A leucine on a target helix lies in the middle of this site, flanked by alanine, phenylalanine and several glutamates. It belongs to a DUF2007 domain-containing protein from Candidatus Giovannonibacteria. Every structure and outcome here is computed, and none comes from a binding measurement.

Target sequence: MKLIKIKNFGSIAEAELARNFLKENGIESVVRRGDLAAAGEFTGAIGDADLLVSEENIKKAEEILKNGEY

Starting minibinder, 77 residues: SANIERAVEAVYEVLLENFGGQISPEDRRELKEIIRILARKGPSALYRAVRRVLGSPDFESALAALKKVARKVEEED

A model of the two together, with the target as the first chain:
Amino acid sequence: MKLIKIKNFGSIAEAELARNFLKENGIESVVRRGDLAAAGEFTGAIGDADLLVSEENIKKAEEILKNGEY
Amino acid sequence: SANIERAVEAVYEVLLENFGGQISPEDRRELKEIIRILARKGPSALYRAVRRVLGSPDFESALAALKKVARKVEEED
């Protein structure tokens, strides 16, 4: 399974909310620290975060997030 | 139903993580009740309401905003 970044969020909390929303709509996803968070000295809630889905779920995940106004 | 309750728990956990030590035990209980009211309109409406308050400067502001939406939900049914 290949994971593809579909969106960058300004915070871990926003990314986690989007992940939970996708899960409620049947799409599994992964939250990963973004480039700003990885370059900083902080972990956890500080810094940006990426949301990734499997390659086959990209279109569905993007539609779900668009309809939810993410 | 089980799907709604899962959404309530997930949202509750995100809000606790976001506002952390700003939430008293009594406010946590009130927050959970408000989340359940918001969930009556389904998970999409719940997640939209919560997303709007993640940027609030503090928990009190977020709770006040959620209460306003919850009041509207109760008035509609």
């Amino acid at each position: 399974m290949k994971l593809i970044k579909i969106k960058n969020f300004g915070s871990i909390a926003e990314a986690e909310l989007a992940r939970n929303f996708l899960k409620e709509n049947g799409i599994e996803s992964v939250v990963r620290r973004g480039d700003l968070a990885a370059a900083g000295e902080f972990t956890g809630a500080i810094g940006d975060a990426d949301l990734l889905v499997s390659e086959e779920n990209i279109k569905k995940a993007e539609e779900i997030l668009k309809n939810g106004e993410y | 139903s089980a799907n709604i309750e899962r959404a309530v728990e997930a949202v509750y956990e995100v809000l606790l993580e976001n506002f952390g030590g700003q939430i008293s035990p009594e406010d946590r209980r009130e927050l959970k009740e408000i989340i359940r009211i918001l969930a009556r309109k389904g998970p999409s409406a719940l997640y939209r309401a919560v997303r709007r308050v993640l940027g609030s400067p503090d928990f009190e502001s977020a709770l006040a905003a959620l209460k306003k939406v919850a009041r509207k939900v109760e008035e509609e049914d």

In the starting model, the binder's Val14 on helix 1 and its Tyr47, Val50, Arg51 and Leu54 on helix 3 gather around target Leu17. Each trial mutates the incumbent, the best design so far, and is compared with it. Residues belong to the binder unless marked as the target's.

Problem 1. What do E33A, E74K and D77Q do to the starting design?

Solution. They are expected to reduce affinity. Glu33 on helix 2, Glu74 on helix 4 and the terminal Asp77 make no lasting contact with the target, yet the variant cannot be placed reliably. Contacts do not explain this, although the shift toward positive charge may matter.

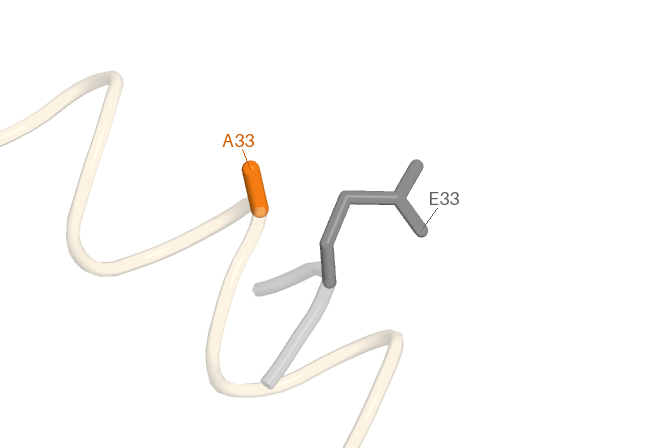
E33A, with the old side chain gray and the new one orange; target residues, blue in close-ups, are too distant to appear here. Each close-up shows one of several predicted models, with close polar atoms joined by dashes; only those that persist from model to model count as bonds in the text.

Problem 2. How does the design fare with N18Y, Y47K and L54K?

Solution. It comes out behind in the prediction, with no dependable binding geometry. Asn18 originally rests on target Ala13, Tyr47 spans target Leu17, Asn20, Phe21 and Glu24, and Leu54 meets target Glu14 and Leu17. Lysines probably cover this partly nonpolar surface poorly, despite the acids nearby.

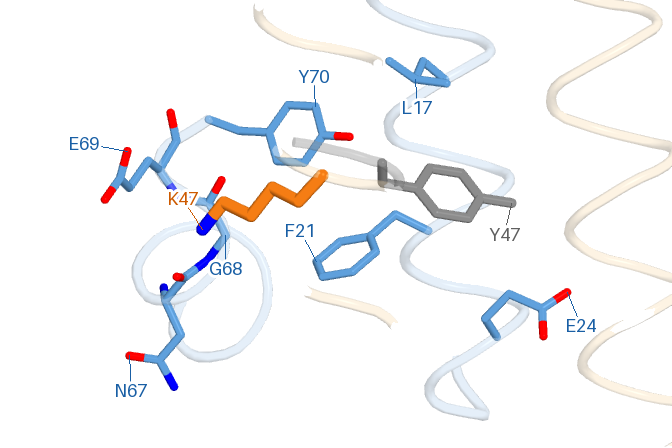
Y47K, overlaid on the earlier pose, near target Leu17, Phe21, Glu24 and Tyr70.

Problem 3. What follows from R6K, A7S and A10M, all on helix 1?

Solution. Computed binding goes down, and the binder's placement becomes uncertain. In the incumbent, Arg6 forms a salt bridge with target Glu24, Ala7 grazes that glutamate, and Ala10 lies against target Asn20. Lysine keeps the charge with less reach, while methionine may crowd a spot that fits alanine.

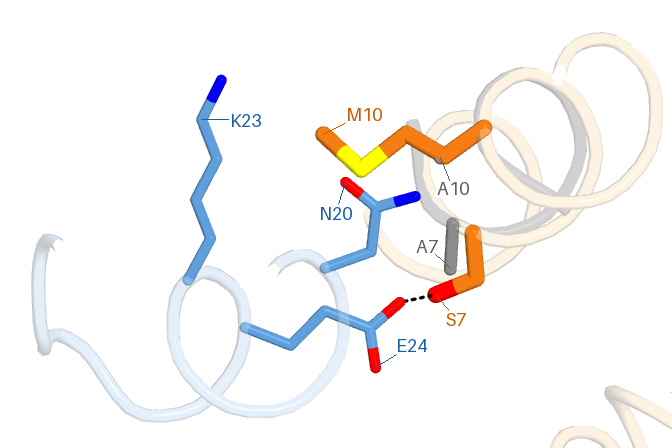
A10M and A7S beside target Asn20, Lys23 and Glu24.

Problem 4. Do N18Y, S44T and R51M help or hurt?

Solution. They are expected to hurt. Before mutation, Asn18 touches target Ala13 and Ser44 touches target Phe21, while Arg51 lies along target Leu17 and Tyr70 and hydrogen-bonds to the backbone of target Gly68 and Glu69. Methionine cannot donate those bonds, one possible reason the variant finds no clear position.

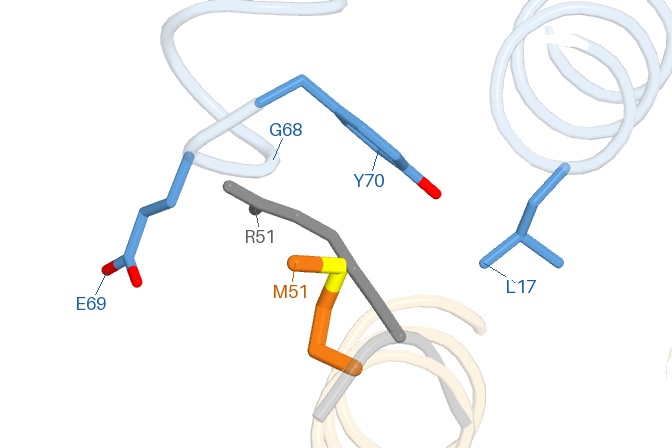
R51M, overlaid on the earlier pose, with target Leu17, Gly68, Glu69 and Tyr70.

Problem 5. What is the effect of A7R with E60A?

Solution. The modelled interface improves. Where Ala7 hardly reaches target Glu24, Arg7 lies against it and forms a salt bridge, though Ala10 slips from its packing against target Asn20. Position 60, on helix 4, has no stable target contact before or after, so the new charge pair is the likelier cause, without being tested alone. Both mutations pass into the incumbent.

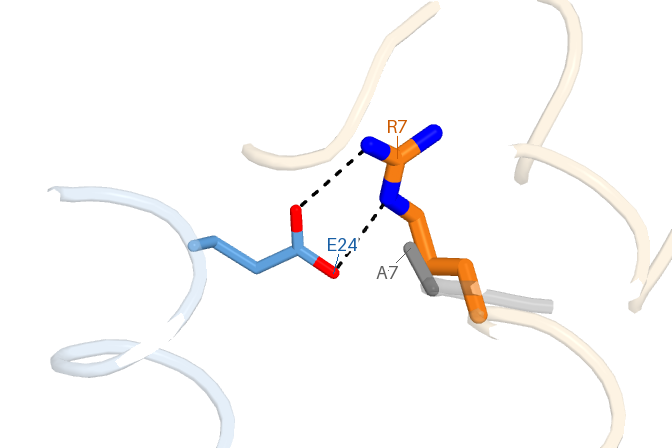
A7R next to target Glu24.

Problem 6. How does this incumbent respond to R7Y, N18G and Y47F?

Solution. Computed binding goes down sharply, leaving no trustworthy model of the complex. Tyrosine cannot reproduce Arg7's salt bridge to target Glu24, and glycine removes the side chain resting on target Ala13 and may loosen helix 1. Phenylalanine keeps Tyr47's ring but lacks its hydroxyl. These costs cannot be separated.

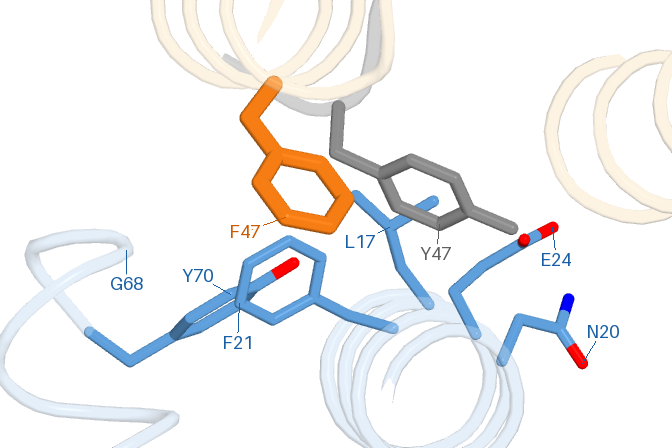
Y47F, overlaid on the earlier pose, among target Leu17, Asn20, Phe21 and Glu24.

Problem 7. Where do A10K, V14I and L54R leave the design?

Solution. Far behind in the prediction, with its orientation unresolved. Ala10 only brushes target Asn20, Val14 sits against target Ala13, Glu16 and Leu17, and Leu54 covers target Glu14 and Leu17. Isoleucine preserves valine's character, so the long, charged replacements at 10 and 54 are the stronger suspects.

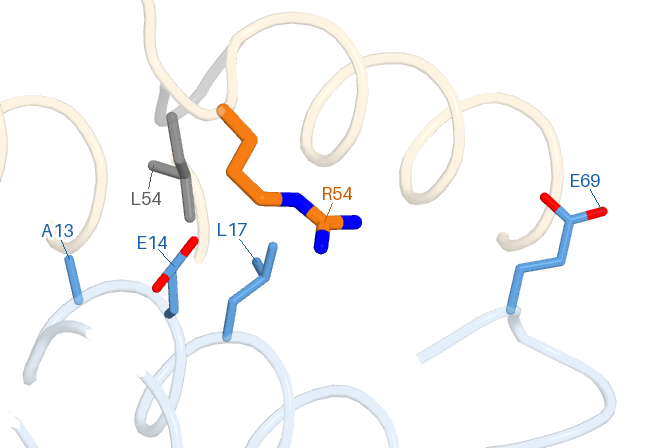
L54R, overlaid on the earlier pose, facing target Ala13, Glu14, Leu17 and Glu69.

Problem 8. What happens with V11L, R51A and L54R?

Solution. The modelled interface deteriorates badly, and no convincing arrangement emerges. Alanine cannot supply Arg51's backbone hydrogen bonds or its salt bridge to target Glu69 in this incumbent. Val11 skims target Leu17, while Arg51 and Leu54 press against it, so the mutations together probably disrupt that leucine's enclosure.

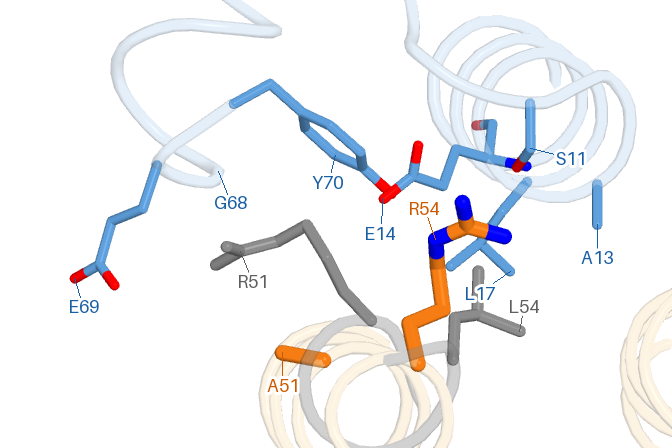
L54R and R51A, overlaid on the earlier pose, near target Glu14, Leu17, Glu69 and Tyr70.

Problem 9. How do V50T and L54E on helix 3 affect binding?

Solution. They are expected to reduce affinity greatly. Val50 and Leu54 both contact target Leu17, whereas the variant has no reliable placement. Threonine is valine's size but polar, and glutamate would bring negative charge beside target Glu14. Lost hydrophobic cover and repulsion are both plausible.

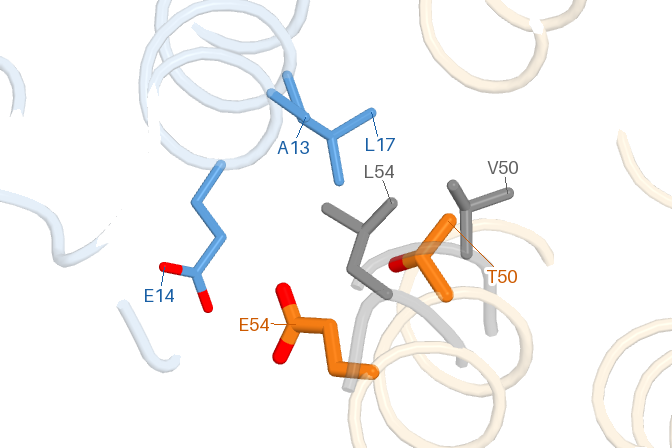
L54E and V50T, overlaid on the earlier pose, with target Ala13, Glu14 and Leu17.

Problem 10. Does a variant with A10L, V14M and R51K come out ahead or behind?

Solution. It comes out behind in the prediction, and its contacts are uncertain. Leucine adds bulk near target Asn20, methionine replaces a compact valine against target Ala13, Glu16 and Leu17, and lysine lacks arginine's branched hydrogen-bonding tip. Each keeps its chemical class, which may limit the damage.

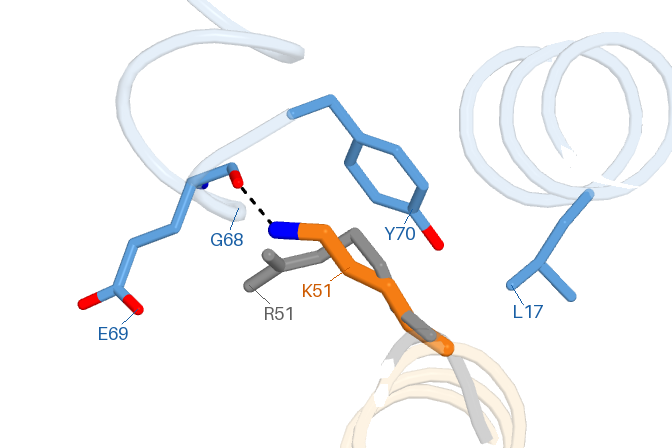
R51K beside target Leu17, Gly68, Glu69 and Tyr70.

Problem 11. What if R51K is paired with Y47W?

Solution. The pair is expected to hurt severely, and the binder no longer settles into a definite position. Tryptophan may be too large for Tyr47's place between target Leu17, Asn20, Phe21 and Glu24. Lysine may also hold the backbone of target Gly68 and Glu69 less well than arginine.

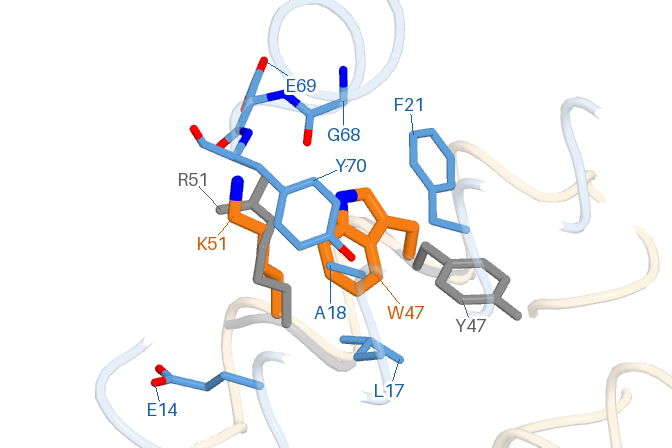
Y47W and R51K, overlaid on the earlier pose, near target Leu17, Phe21 and Tyr70.

Problem 12. What comes of R7H, Y47V and V50M?

Solution. Computed binding falls steeply, with no credible docking geometry. Histidine, shorter and mostly neutral, is an unlikely substitute for Arg7 opposite target Glu24. Valine cannot span the surface under Tyr47, and methionine may overfill Val50's space against target Leu17.

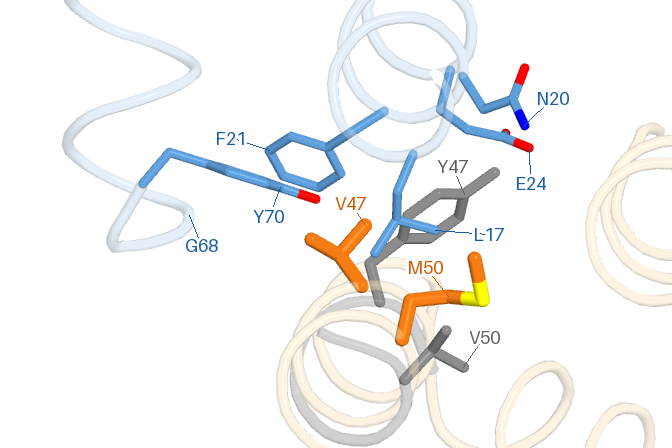
Y47V and V50M, overlaid on the earlier pose, with target Leu17, Asn20, Phe21 and Glu24.

Problem 13. How does the interface take V14Y and L54Q?

Solution. The modelled interface deteriorates markedly. Val14 and Leu54 reach target Leu17 from different helices. A bulky ring at 14 may push the partners apart, and an amide at 54 offers less nonpolar surface, but the variant's placement is too uncertain to confirm either idea.

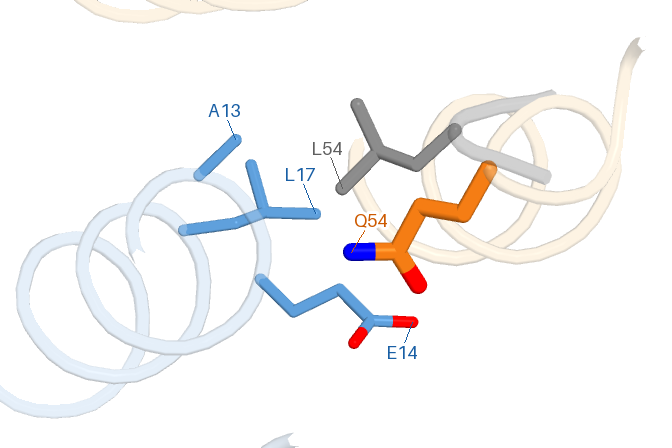
L54Q, overlaid on the earlier pose, facing target Ala13, Glu14 and Leu17.

Problem 14. What is predicted for V14I, Y47N and V50F?

Solution. The variant comes out far behind in the prediction and lacks a well-defined complex. The original residues all touch target Leu17. Asparagine gives up Tyr47's broad aromatic face and phenylalanine demands more room than Val50, which probably outweighs the modest enlargement at 14.

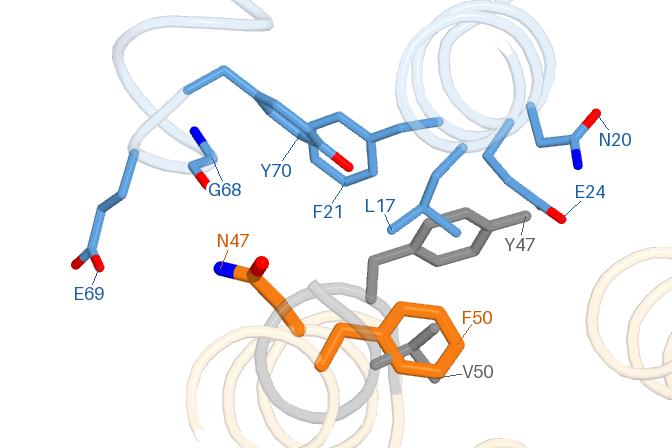
Y47N and V50F, overlaid on the earlier pose, among target Leu17, Asn20, Phe21 and Glu24.

Problem 15. Which way does binding move with R7I, P43K and R51A?

Solution. Computed binding goes far down, and the binding mode is unclear. Pro43, on helix 3, has no regular target partner in the incumbent. The likelier losses are Arg7's salt bridge to target Glu24 and Arg51's hold on the target's tail, from Gly68 to Tyr70.

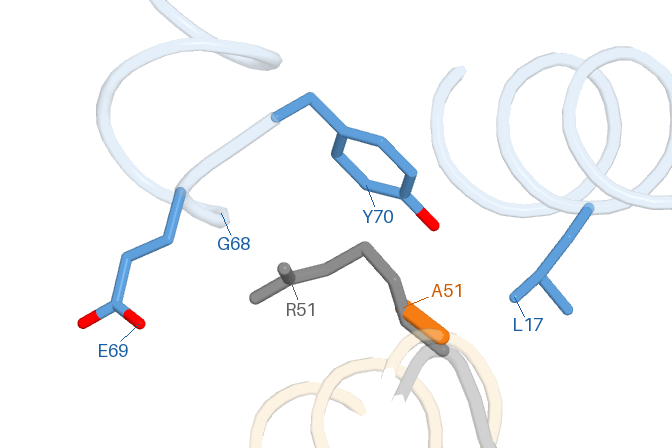
R51A, overlaid on the earlier pose, beside target Leu17, Gly68, Glu69 and Tyr70.

Problem 16. How do A10F, Y47T and R51M compare with the incumbent?

Solution. They are expected to hurt greatly, and the model cannot seat the binder with confidence. Threonine would leave much of target Leu17 and Phe21 uncovered, and methionine forfeits Arg51's polar bonds. Phenylalanine may also be cramped where Ala10 just reaches target Asn20.

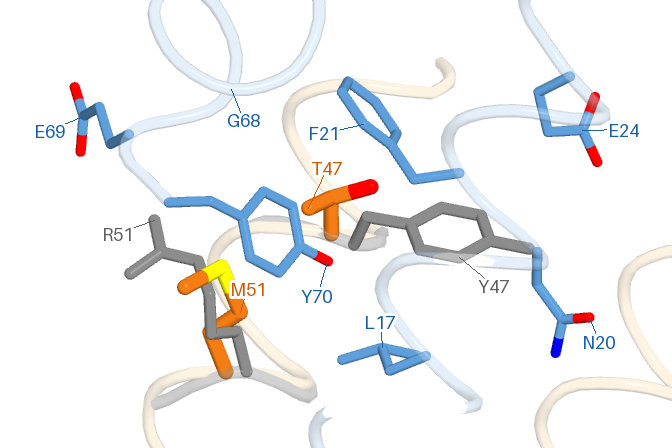
Y47T and R51M, overlaid on the earlier pose, near target Leu17, Phe21, Glu24 and Tyr70.

Problem 17. What results from V14I, N18Q and A65E?

Solution. They are expected to enhance affinity. Ile14 keeps valine's contacts with target Ala13, Glu16 and Leu17, and Gln18 stays on target Ala13, each with an extra carbon that may tighten the fit. Position 65, on helix 4, remains without a consistent target contact.

Elsewhere, Tyr47 gains a hydrogen bond to target Glu24 and binder Glu17 meets target Ile12. Against that, Arg6 approaches the like charge of target Lys23, and Arg51 loses its packing and backbone hydrogen bond with target Glu69. V14I also appears in trials 7 and 14, suggesting that its companions caused those setbacks. All three mutations are carried forward.

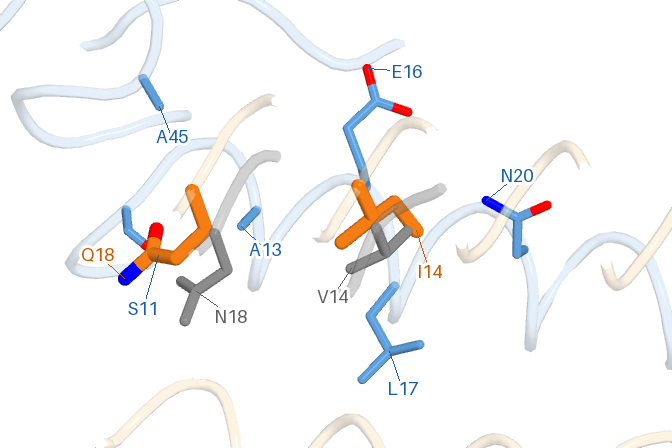
V14I and N18Q with target Ala13, Glu16, Leu17 and Asn20.

Problem 18. What do E17L, G21D and K72R bring?

Solution. Computed binding goes up. Binder Glu17 rests on target Ile12, whereas its leucine replacement only skims target Ile12, Ala13, Glu16 and Ala45. Neither loop position 21 nor helix 4 position 72 engages the target consistently, before or after. The contacts offer little explanation, though removing an acid near target Glu16 may ease repulsion. This variant becomes the incumbent.

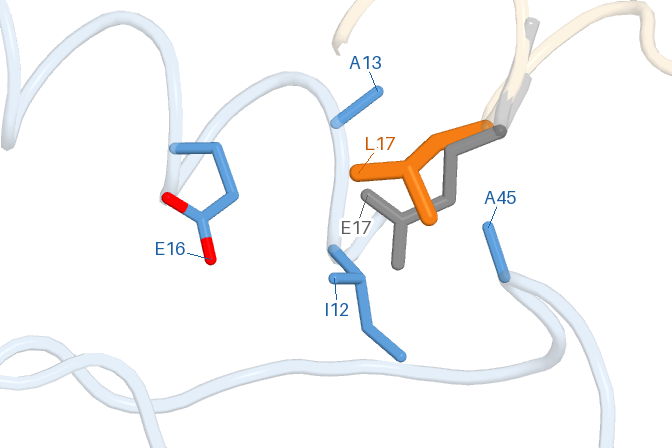
E17L near target Ile12, Ala13, Glu16 and Ala45.

Problem 19. How does the design fare with I14T, R48Y and R51K?

Solution. The modelled interface deteriorates greatly, so the incumbent stays. Thr14 keeps target Ala13 and Leu17 but loses target Glu16. Arg48, on helix 3, lies against target Tyr70, while Tyr48 merely grazes target Glu69. Lys51 still contacts target Leu17 and Tyr70, but its backbone hydrogen bond moves from target Tyr70 to Glu69.

Tyr47 also loses target Tyr70. Thinner packing at position 14 and around the target's tail probably outweighs any relief from Arg6 moving away from target Lys23.

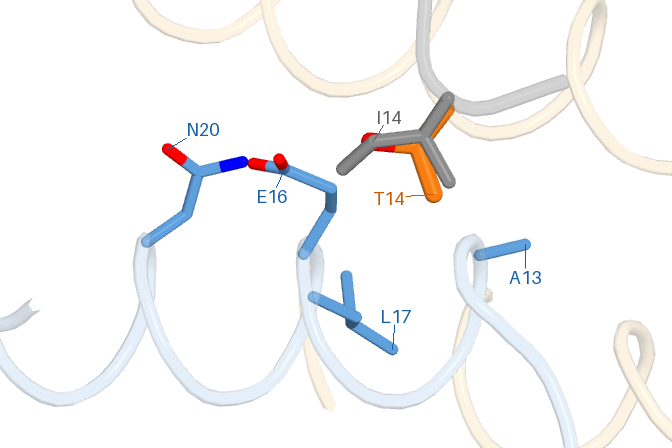
I14T against target Ala13, Glu16, Leu17 and Asn20.

The best design overall comes from trial 18. It carries A7R, V14I, E17L, N18Q, G21D, E60A, A65E and K72R, comes out far ahead of the start in the prediction, and has a confidently modelled interface.

Final sequence: SANIERRVEAVYEILLLQFGDQISPEDRRELKEIIRILARKGPSALYRAVRRVLGSPDFASALAELKKVARRVEEED

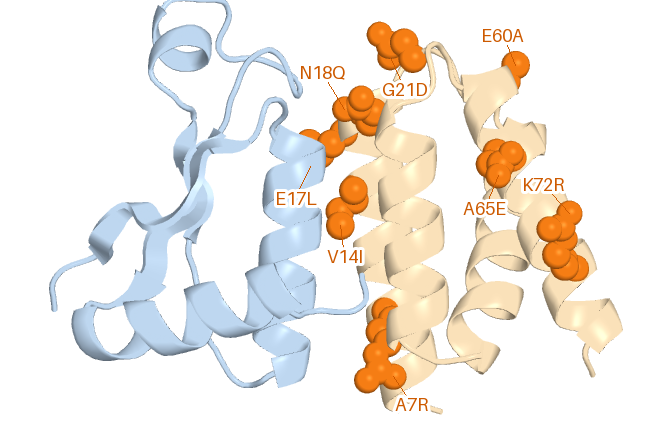
The final complex, with the target pale blue, the binder pale orange and side chains that differ from the start as orange spheres.

The predictions favor a close-fitting nonpolar enclosure for target Leu17: isoleucine at binder position 14, valine at 50 and leucine at 54, with Gln18 alongside on target Ala13. Tyrosine suits position 47, where its ring covers target Leu17 and Phe21 and its hydroxyl can bond to target Glu24. Around this core, they favor arginines at 6 and 7 to pair with target Glu24, and at 48 and 51 to lie against target Tyr70. Ser44 and Arg51 add hydrogen bonds to the backbone of the target's tail.

The predictions disfavor variants with polar or charged residues at 54, bulkier or polar ones at 50, large ones at 10, or replacements for Arg7, Tyr47 or Arg51, even conservative ones at the latter two positions. Because every trial combines mutations, each single-position preference remains an inference.